Student: A lysine on the target, a bacterial MoaD/ThiS family protein, meets both chains of this antibody Fv. What surrounds it?

Target: MKITIEFTGITKSITQAGAIEFNVPQHFTYRDLVKMLAVKYPSMLGLIIDPDGETFMSSNMFVINGNLEFPAMILDQSPADGEFISLMSVITGG

Starting design: VH: EVQLVESGGGLVQPGRSLRLSCTASGFTLSDYTMDWVRQAPGKGLEWVAEIFAFKGFVHTEYAESVKGRFTISRDDSKSIVYLQMNSLRTEDTALYYCTRIKLNLSKPNLSKYMDVWGKGTTVTVSS VL: DIQMTQSPSSVSASVGDRVTITCRASQSIRSFLNWYQQKPGKAPKLLIYKASSLESGVPSRFSGSGSGTDFTLTISSLQPEDFASYFCQQYFSYPYTFGGGTKVEME

In silico complex, binder last:
């Protein structure tokens, strides 16, 4: 299936692109996406991706088809074919 | 034994095409990201292209100097990585190395580097 | 593209000498830098990853330091097998780029 990831801010400086299409296997989860990004772009670790490479840092969110999602809540779900995912930083506070 | 053997180099005129092959043995190619790096005579190393692999996912990256002219690809069933080089220029003259990427992201020391290199294949682009 | 400026381009040294090679990035690459050794007629071999971490089997006379834009490879006491060319390489972002190399020669 095909997904598109939009990179903004510092992640865009790492990828050298605003948005990238990825052809991923069926059943590819958001957890697999985080791990794939950590493997492909090691310099995202400690900035966007948690240093253990398992999830996004808590200040970062997906925007999926216009809806704000907390990555930790959806890690074991899979994107839909054609899904557009924006990576963005959101301050989460009490 | 892990081994990479490049082939397909030669002497060609500018504007022509060549296809380089890299035959991998001693490991499962589909589990690894693979790169091409070149070295012009008497010069330094230049990264050329990468075919990234992760759990059935594949993506390609190119140096700006070759983008649109070179295509990296792989045939995992044959354990071969290819570099299709079109519209060759004299500045493409180099020894072309196939490389395997080692990754370690499970600890505080993040590493991504070329751990296995072939001996290279020579491409000469000359009138 | 991140440019890697390596100096000196060559150095003449004797066995036992301390050799220092520098690498400067055109923008911060934090610590995402590797050092490779290349002997004549051979493919490069990794010495140091992530600026300062020694690869397994590499002698302790090799050390790396630095972060941000300025990096150093040091050979504390040069051995006969260390006469070679040395390259830094950033892996902070695509395209990955190498320094121009430093040739360490016997004098």
């Amino acid at each position: 299936m095909k997904i598109t990831i939009e990179f903004t801010g510092i992640t865009k400086s790492i990828t050298q692109a605003g948005a990238i299409e990825f052809n991923v296997p069926q059943h590819f989860t958001y957890r697999d996406l985080v791990k794939m990004l950590a493997v492909k772009y090691p310099s995202m670790l400690g900035l966007i991706i948690d240093p253990d490479g398992e999830t996004f840092m808590s200040s970062n969110m997906f925007v999926i088809n216009g809806n704000l999602e907390f990555p930790a809540m959806i890690l074991d779900q899979s994107p839909a074919d054609g899904e557009f995912i924006s990576l963005m930083s959101v301050i989460t506070g009490g | 034994e892990v081994q990479l053997v490049e082939s397909g180099g030669g002497l060609v005129q500018p504007g022509r095409s060549l296809r380089l092959s890299c035959t991998a043995s001693g490991f499962t190619l589909s589990d690894y990201t693979m790169d091409w790096v070149r070295q012009a005579p008497g010069k330094g190393l230049e990264w050329v292209a990468e075919i990234f692999a992760f759990k059935g996912f594949v993506h390609t990256e190119y140096a700006e100097s070759v983008k649109g002219r070179f295509t990296i690809s792989r045939d995992d069933s044959k354990s071969i990585v290819y570099l299709q080089m079109n519209s060759l220029r004299t500045e493409d003259t180099a020894l072309y190395y196939c490389t395997r990427i080692k990754l370690n992201l499970s600890k505080p020391n993040l590493s991504k580097y070329m751990d296995v290199w072939g001996k290279g294949t020579t491409v000469t682009v000359s009138s | 593209d991140i440019q890697m400026t390596q100096s000196p381009s060559s150095v003449s040294a004797s066995v036992g000498d301390r050799v220092t090679i520098t690498c400067r990035a055109s923008q911060s690459i934090r610590s995402f830098l590797n050092w490779y050794q290349q002997k004549p007629g051979k493919a490069p071999k990794l010495l140091i990853y992530k600026a300062s971490s020694l690869e397994s089997g590499v002698p302790s006379r090799f050390s790396g330091s630095g972060s941000g834009t300025d990096f150093t490879l040091t050979i504390s006491s040069l051995q006969p097998e260390d006469f070679a060319s040395y390259f830094c390489q950033q892996y902070f972002s695509y395209p990955y780029t190498f320094g121009g190399g430093t040739k360490v020669e016997m004098e």

Tutor: That is target K40, numbering each chain sequentially, with HC and LC marking the antibody's heavy and light chains. It forms a salt bridge with HC E61, hydrogen-bonds to HC H59 and lies against HC F52 and LC Y94. Nothing here is measured: structures and binding effects alike are a model's predictions.

Student: How does the HC F54V variant stack up against the starting design?

Tutor: Far behind it in predicted binding. In CDR-H2, HC F54 covers target F28, K35, M36 and V39. Valine probably cannot span that largely hydrophobic surface, though the variant has no reliable modelled placement to confirm this. The start remains the working design.

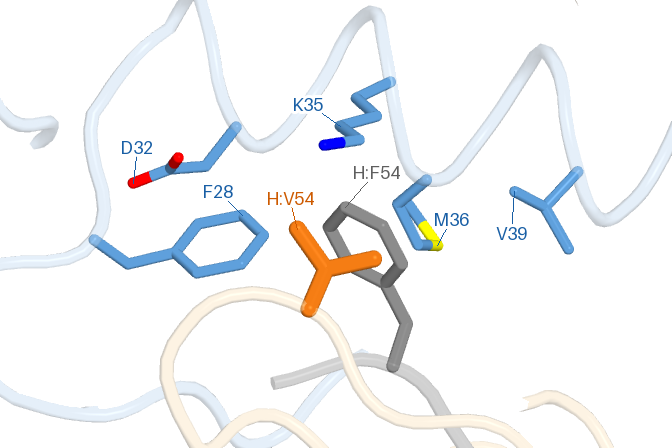
HC F54V near target F28, D32, K35, M36 and V39, with the old side chain gray, the new one orange and target residues blue. Throughout, dashed lines are the polar contacts of just the one model drawn; the text follows the consensus of the predictions, so the two can differ.

Student: Quick check on HC F57Q: gain, loss or wash?

Tutor: A predicted wash, so it is not kept. Glutamine retains the ring's contacts with target N23, V24 and P25 but loses F22 and M36, while HC H59 picks up M36. An aromatic ring seems dispensable at this CDR-H2 position.

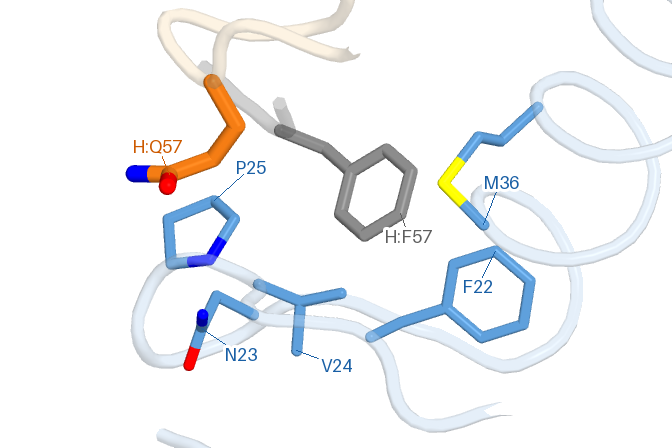
HC F57Q beside target F22, N23, V24, P25 and M36.

Student: Does the LC S93I variant bind less or more avidly than the working design?

Tutor: More avidly, by prediction, and it becomes the working design. Both residues touch target I14 from CDR-L3, but isoleucine plausibly offers that nonpolar neighbor a better match. Nearby, LC F92 gains a backbone-to-backbone hydrogen bond with target S43, and LC F32 reaches target L45.

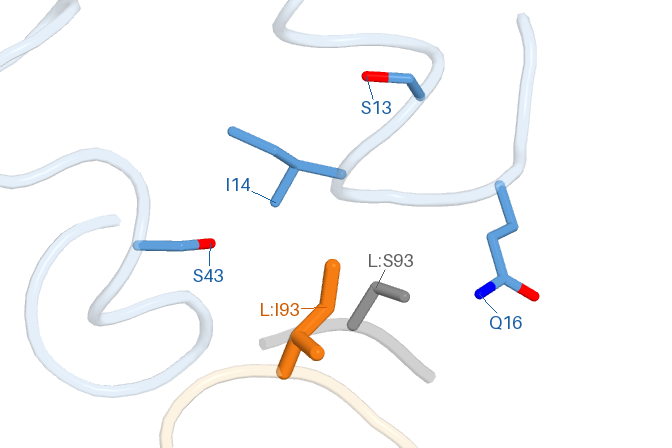
LC S93I with target S13, I14, Q16 and S43.

Student: Should I expect LC F92Y to boost binding?

Tutor: No, expect about the same, so phenylalanine stays. Either ring rests against target S43, and the LC backbone hydrogen-bonds to that serine in both cases. The added hydroxyl finds no evident partner.

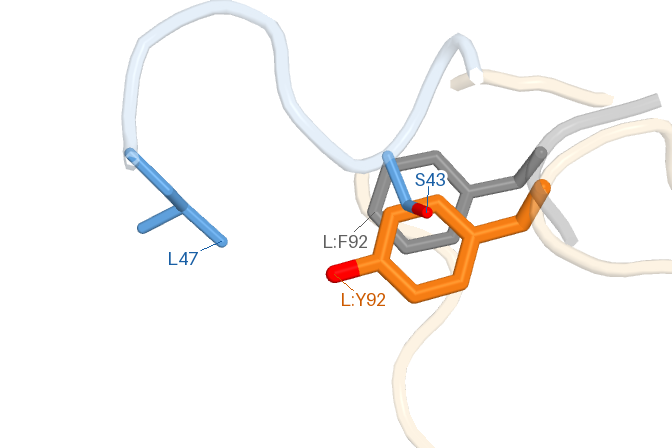
LC F92Y near target S43 and L47.

Student: How does HC P108G compare with the working design?

Tutor: It is predicted to come out ahead, and is carried forward. The CDR-H3 proline has no lasting target contact, whereas glycine makes a backbone-to-backbone hydrogen bond with target D52. Glycine has the amide hydrogen that proline lacks, and its flexibility may let the two loops approach each other.

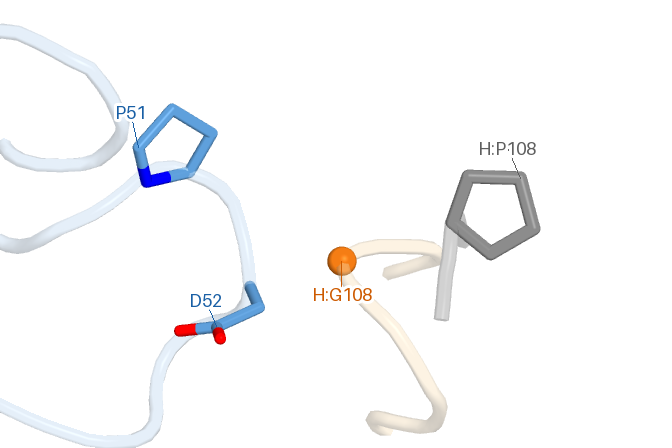
HC P108G with target P51 and D52.

Student: And LC Y94Q: gain, loss or wash?

Tutor: A computed loss, so tyrosine stays. LC Y94 hydrogen-bonds to target K40 and nestles against both K40 and Y41. Glutamine holds no steady contact. It can form hydrogen bonds, but presumably lacks the reach and rigid surface needed here.

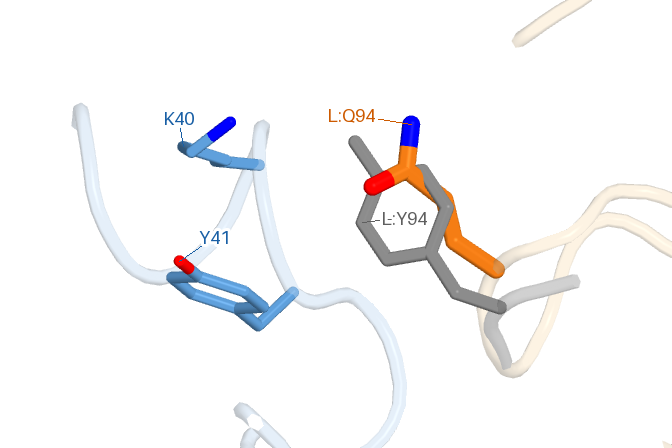
LC Y94Q beside target K40 and Y41.

Student: Does HC H59V bind less or more avidly?

Tutor: Less avidly in the model, and it is dropped. The CDR-H2 histidine touches target I20 and K40 and hydrogen-bonds to the lysine. Valine touches target F22 and K40, but its side chain cannot make that bond, which probably accounts for the decline.

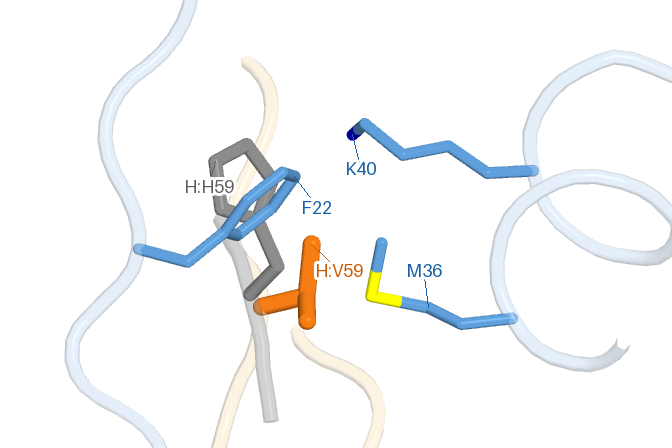
HC H59V near target F22, M36 and K40, with the old binder laid onto the new pose.

Student: Should I expect a boost from HC V58I?

Tutor: No, expect no real change, and valine remains. Although its neighbors engage the target, neither residue at this position does so consistently, so the extra carbon apparently has nothing to cover.

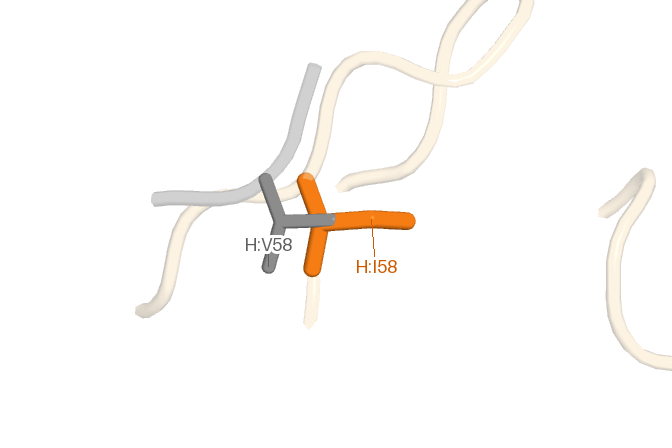
HC V58I, with no target residue close enough to draw.

Student: How does LC R30Y stack up?

Tutor: Behind the working design in predicted binding, so arginine stays. From CDR-L1 it hydrogen-bonds to the backbone of target L45, while tyrosine makes no persistent contact. A long, flexible donor seems better suited to reaching that loop's carbonyls.

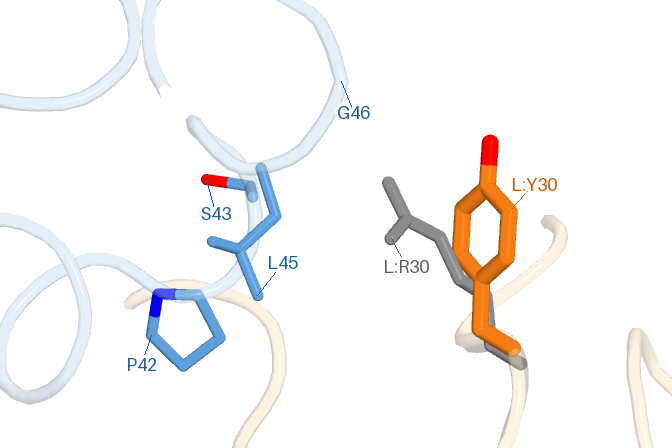
LC R30Y with target P42, S43, L45 and G46.

Student: Quick check on LC Y94F: gain, loss or wash?

Tutor: A predicted loss, and it is set aside. Removing the hydroxyl costs the hydrogen bond to target K40, and the ring leaves K40 and Y41, merely grazing target Q16. Together with the glutamine variant, this suggests that the position needs ring and hydroxyl together.

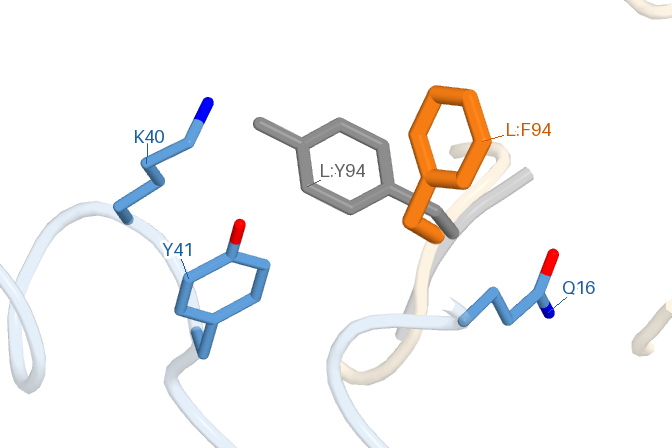
LC Y94F near target Q16, K40 and Y41.

Student: Would HC F52S bind less or more avidly than the working design?

Tutor: Far less avidly, the model predicts, so phenylalanine stays. Its ring lies across M36, V39 and K40 on the target helix, whereas serine only brushes K40. HC F54 also loses target V39, and LC F92 loses its backbone bond with target S43. The ring may therefore seat the wider interface as well as cover its own patch.

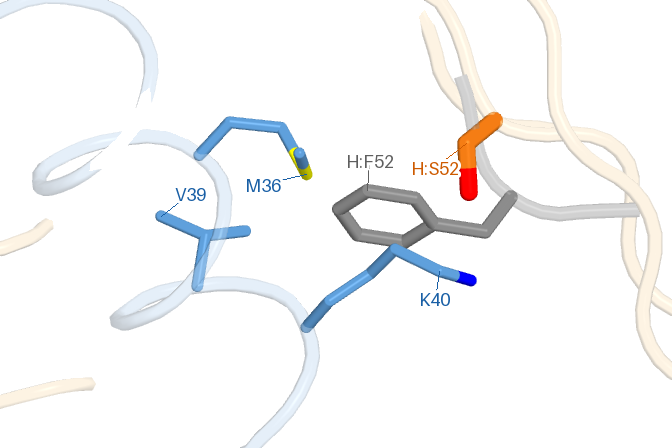
HC F52S beside target M36, V39 and K40.

Student: Is LC F32I likely to boost binding?

Tutor: No, expect much the same, and it is not adopted. Isoleucine meets target P42 as the CDR-L1 ring does, although LC F92 loses touch with that proline. Either hydrophobic side chain appears adequate.

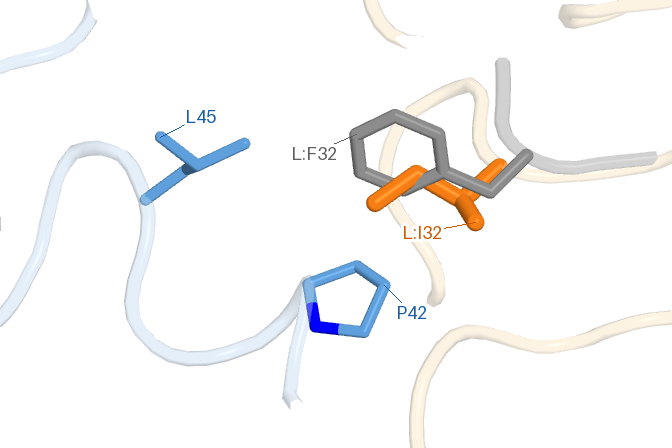
LC F32I with target P42 and L45.

Student: Where does HC Y113A stand against the working design?

Tutor: Roughly level in the prediction, so tyrosine remains. Neither residue keeps contact with the target, which may explain why losing so much bulk is tolerated. HC K112 gains a hydrogen bond to the target K40 backbone, without evident benefit.

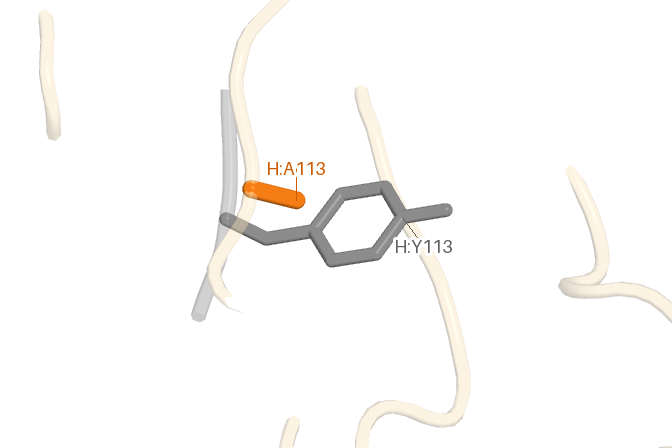
HC Y113A, with no target residue near enough to show.

Student: HC L105G: gain, loss or wash?

Tutor: A computed wash, and leucine stays. It leans on target V39, while glycine only skims target V39 and E54. Meanwhile HC L110 loses target P42, LC F32 gains target L45 and LC I93 gains target I14. These shifts might offset one another, but the contacts do not settle it.

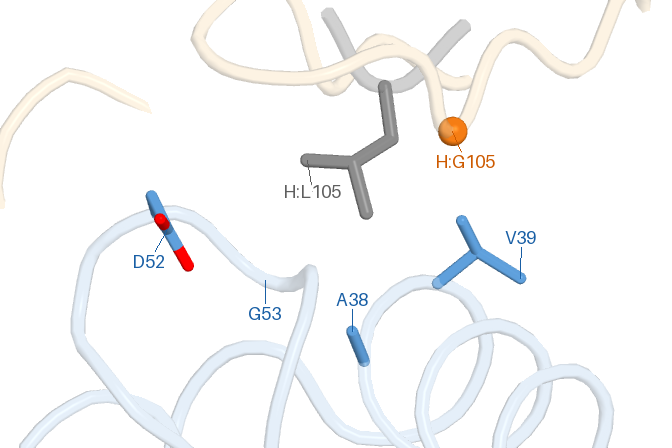
HC L105G near target A38, V39, D52 and G53.

Student: Does the HC F57V variant bind less or more avidly?

Tutor: More avidly, by prediction, and the replacement joins the working design. At this stage phenylalanine touches target I20, F22 and M36, whereas valine meets F22, V24, F28 and M36. HC F54 also gains target F28, HC H59 gains target F22 and HC L103 gains target V39, though HC K55 loses target F28. Since glutamine only draws level in the starting design, I infer that being both compact and nonpolar helps here.

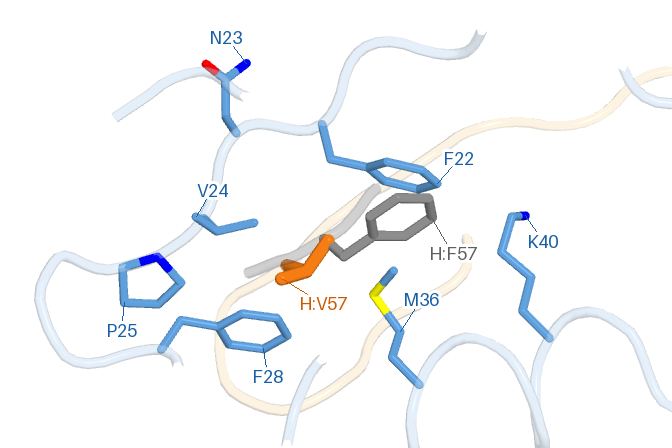
HC F57V among target F22, V24, F28 and M36.

Student: Should I expect HC G56Y to boost binding?

Tutor: No, expect little change, so glycine stays. Both residues make only glancing contact with target N23 and P25. The added ring apparently finds no surface to settle against.

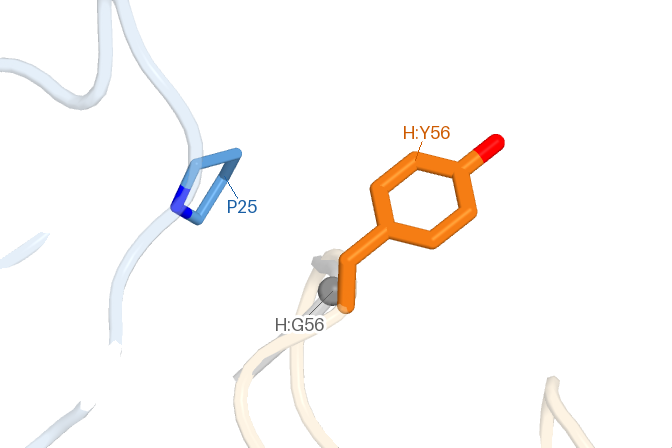
HC G56Y near target P25.

Student: How does LC F92Y stack up now that the working design has changed?

Tutor: Roughly level again in the model, and it is not kept. Both rings touch target P42 and S43, with the same backbone-to-backbone bond to S43. LC R30 gains contact with target L47, but the hydroxyl still seems to add nothing.

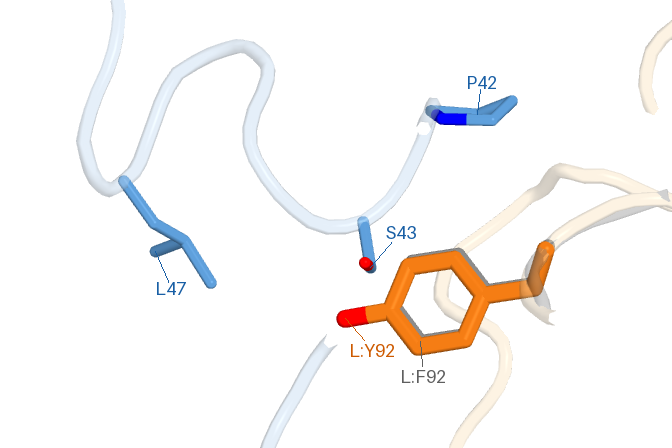
LC F92Y with target P42, S43 and L47.

Student: Which design is best overall?

Tutor: The one carrying HC F57V/P108G and LC S93I. It is predicted to bind far better than the start, and its interface is modelled with confidence.

Final design: VH: EVQLVESGGGLVQPGRSLRLSCTASGFTLSDYTMDWVRQAPGKGLEWVAEIFAFKGVVHTEYAESVKGRFTISRDDSKSIVYLQMNSLRTEDTALYYCTRIKLNLSKGNLSKYMDVWGKGTTVTVSS VL: DIQMTQSPSSVSASVGDRVTITCRASQSIRSFLNWYQQKPGKAPKLLIYKASSLESGVPSRFSGSGSGTDFTLTISSLQPEDFASYFCQQYFIYPYTFGGGTKVEME

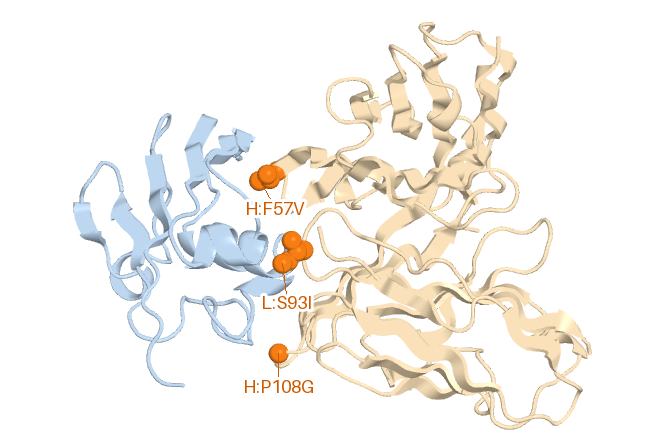
The whole final complex, with the target pale blue, the binder pale orange and side chains that differ from the start as orange spheres.

Student: So what does this target want from a binder?

Tutor: The predictions favor large hydrophobic rings at HC 52 and HC 54, over the target helix around M36 and V39, with a compact nonpolar residue at HC 57 beside target F22, V24 and F28. Around target K40, they favor side chains that both pack and hydrogen-bond, namely HC H59 and LC Y94. Salt bridges from HC E61 to target K40 and from HC K55 to target D32 are also present, though no variant tests them.

Elsewhere, they favor isoleucine at LC 93 against target I14, arginine at LC 30 reaching the target backbone at P42 and L45, and glycine at HC 108, whose backbone partner in the final model is target P51 rather than D52.

The replacements to avoid, by these predictions, are those that shrink HC F52 or HC F54, or remove the hydrogen bonds of HC H59, LC Y94 or LC R30. Extra bulk at HC 56 or HC 58, or a hydroxyl at LC 92, brings no expected gain.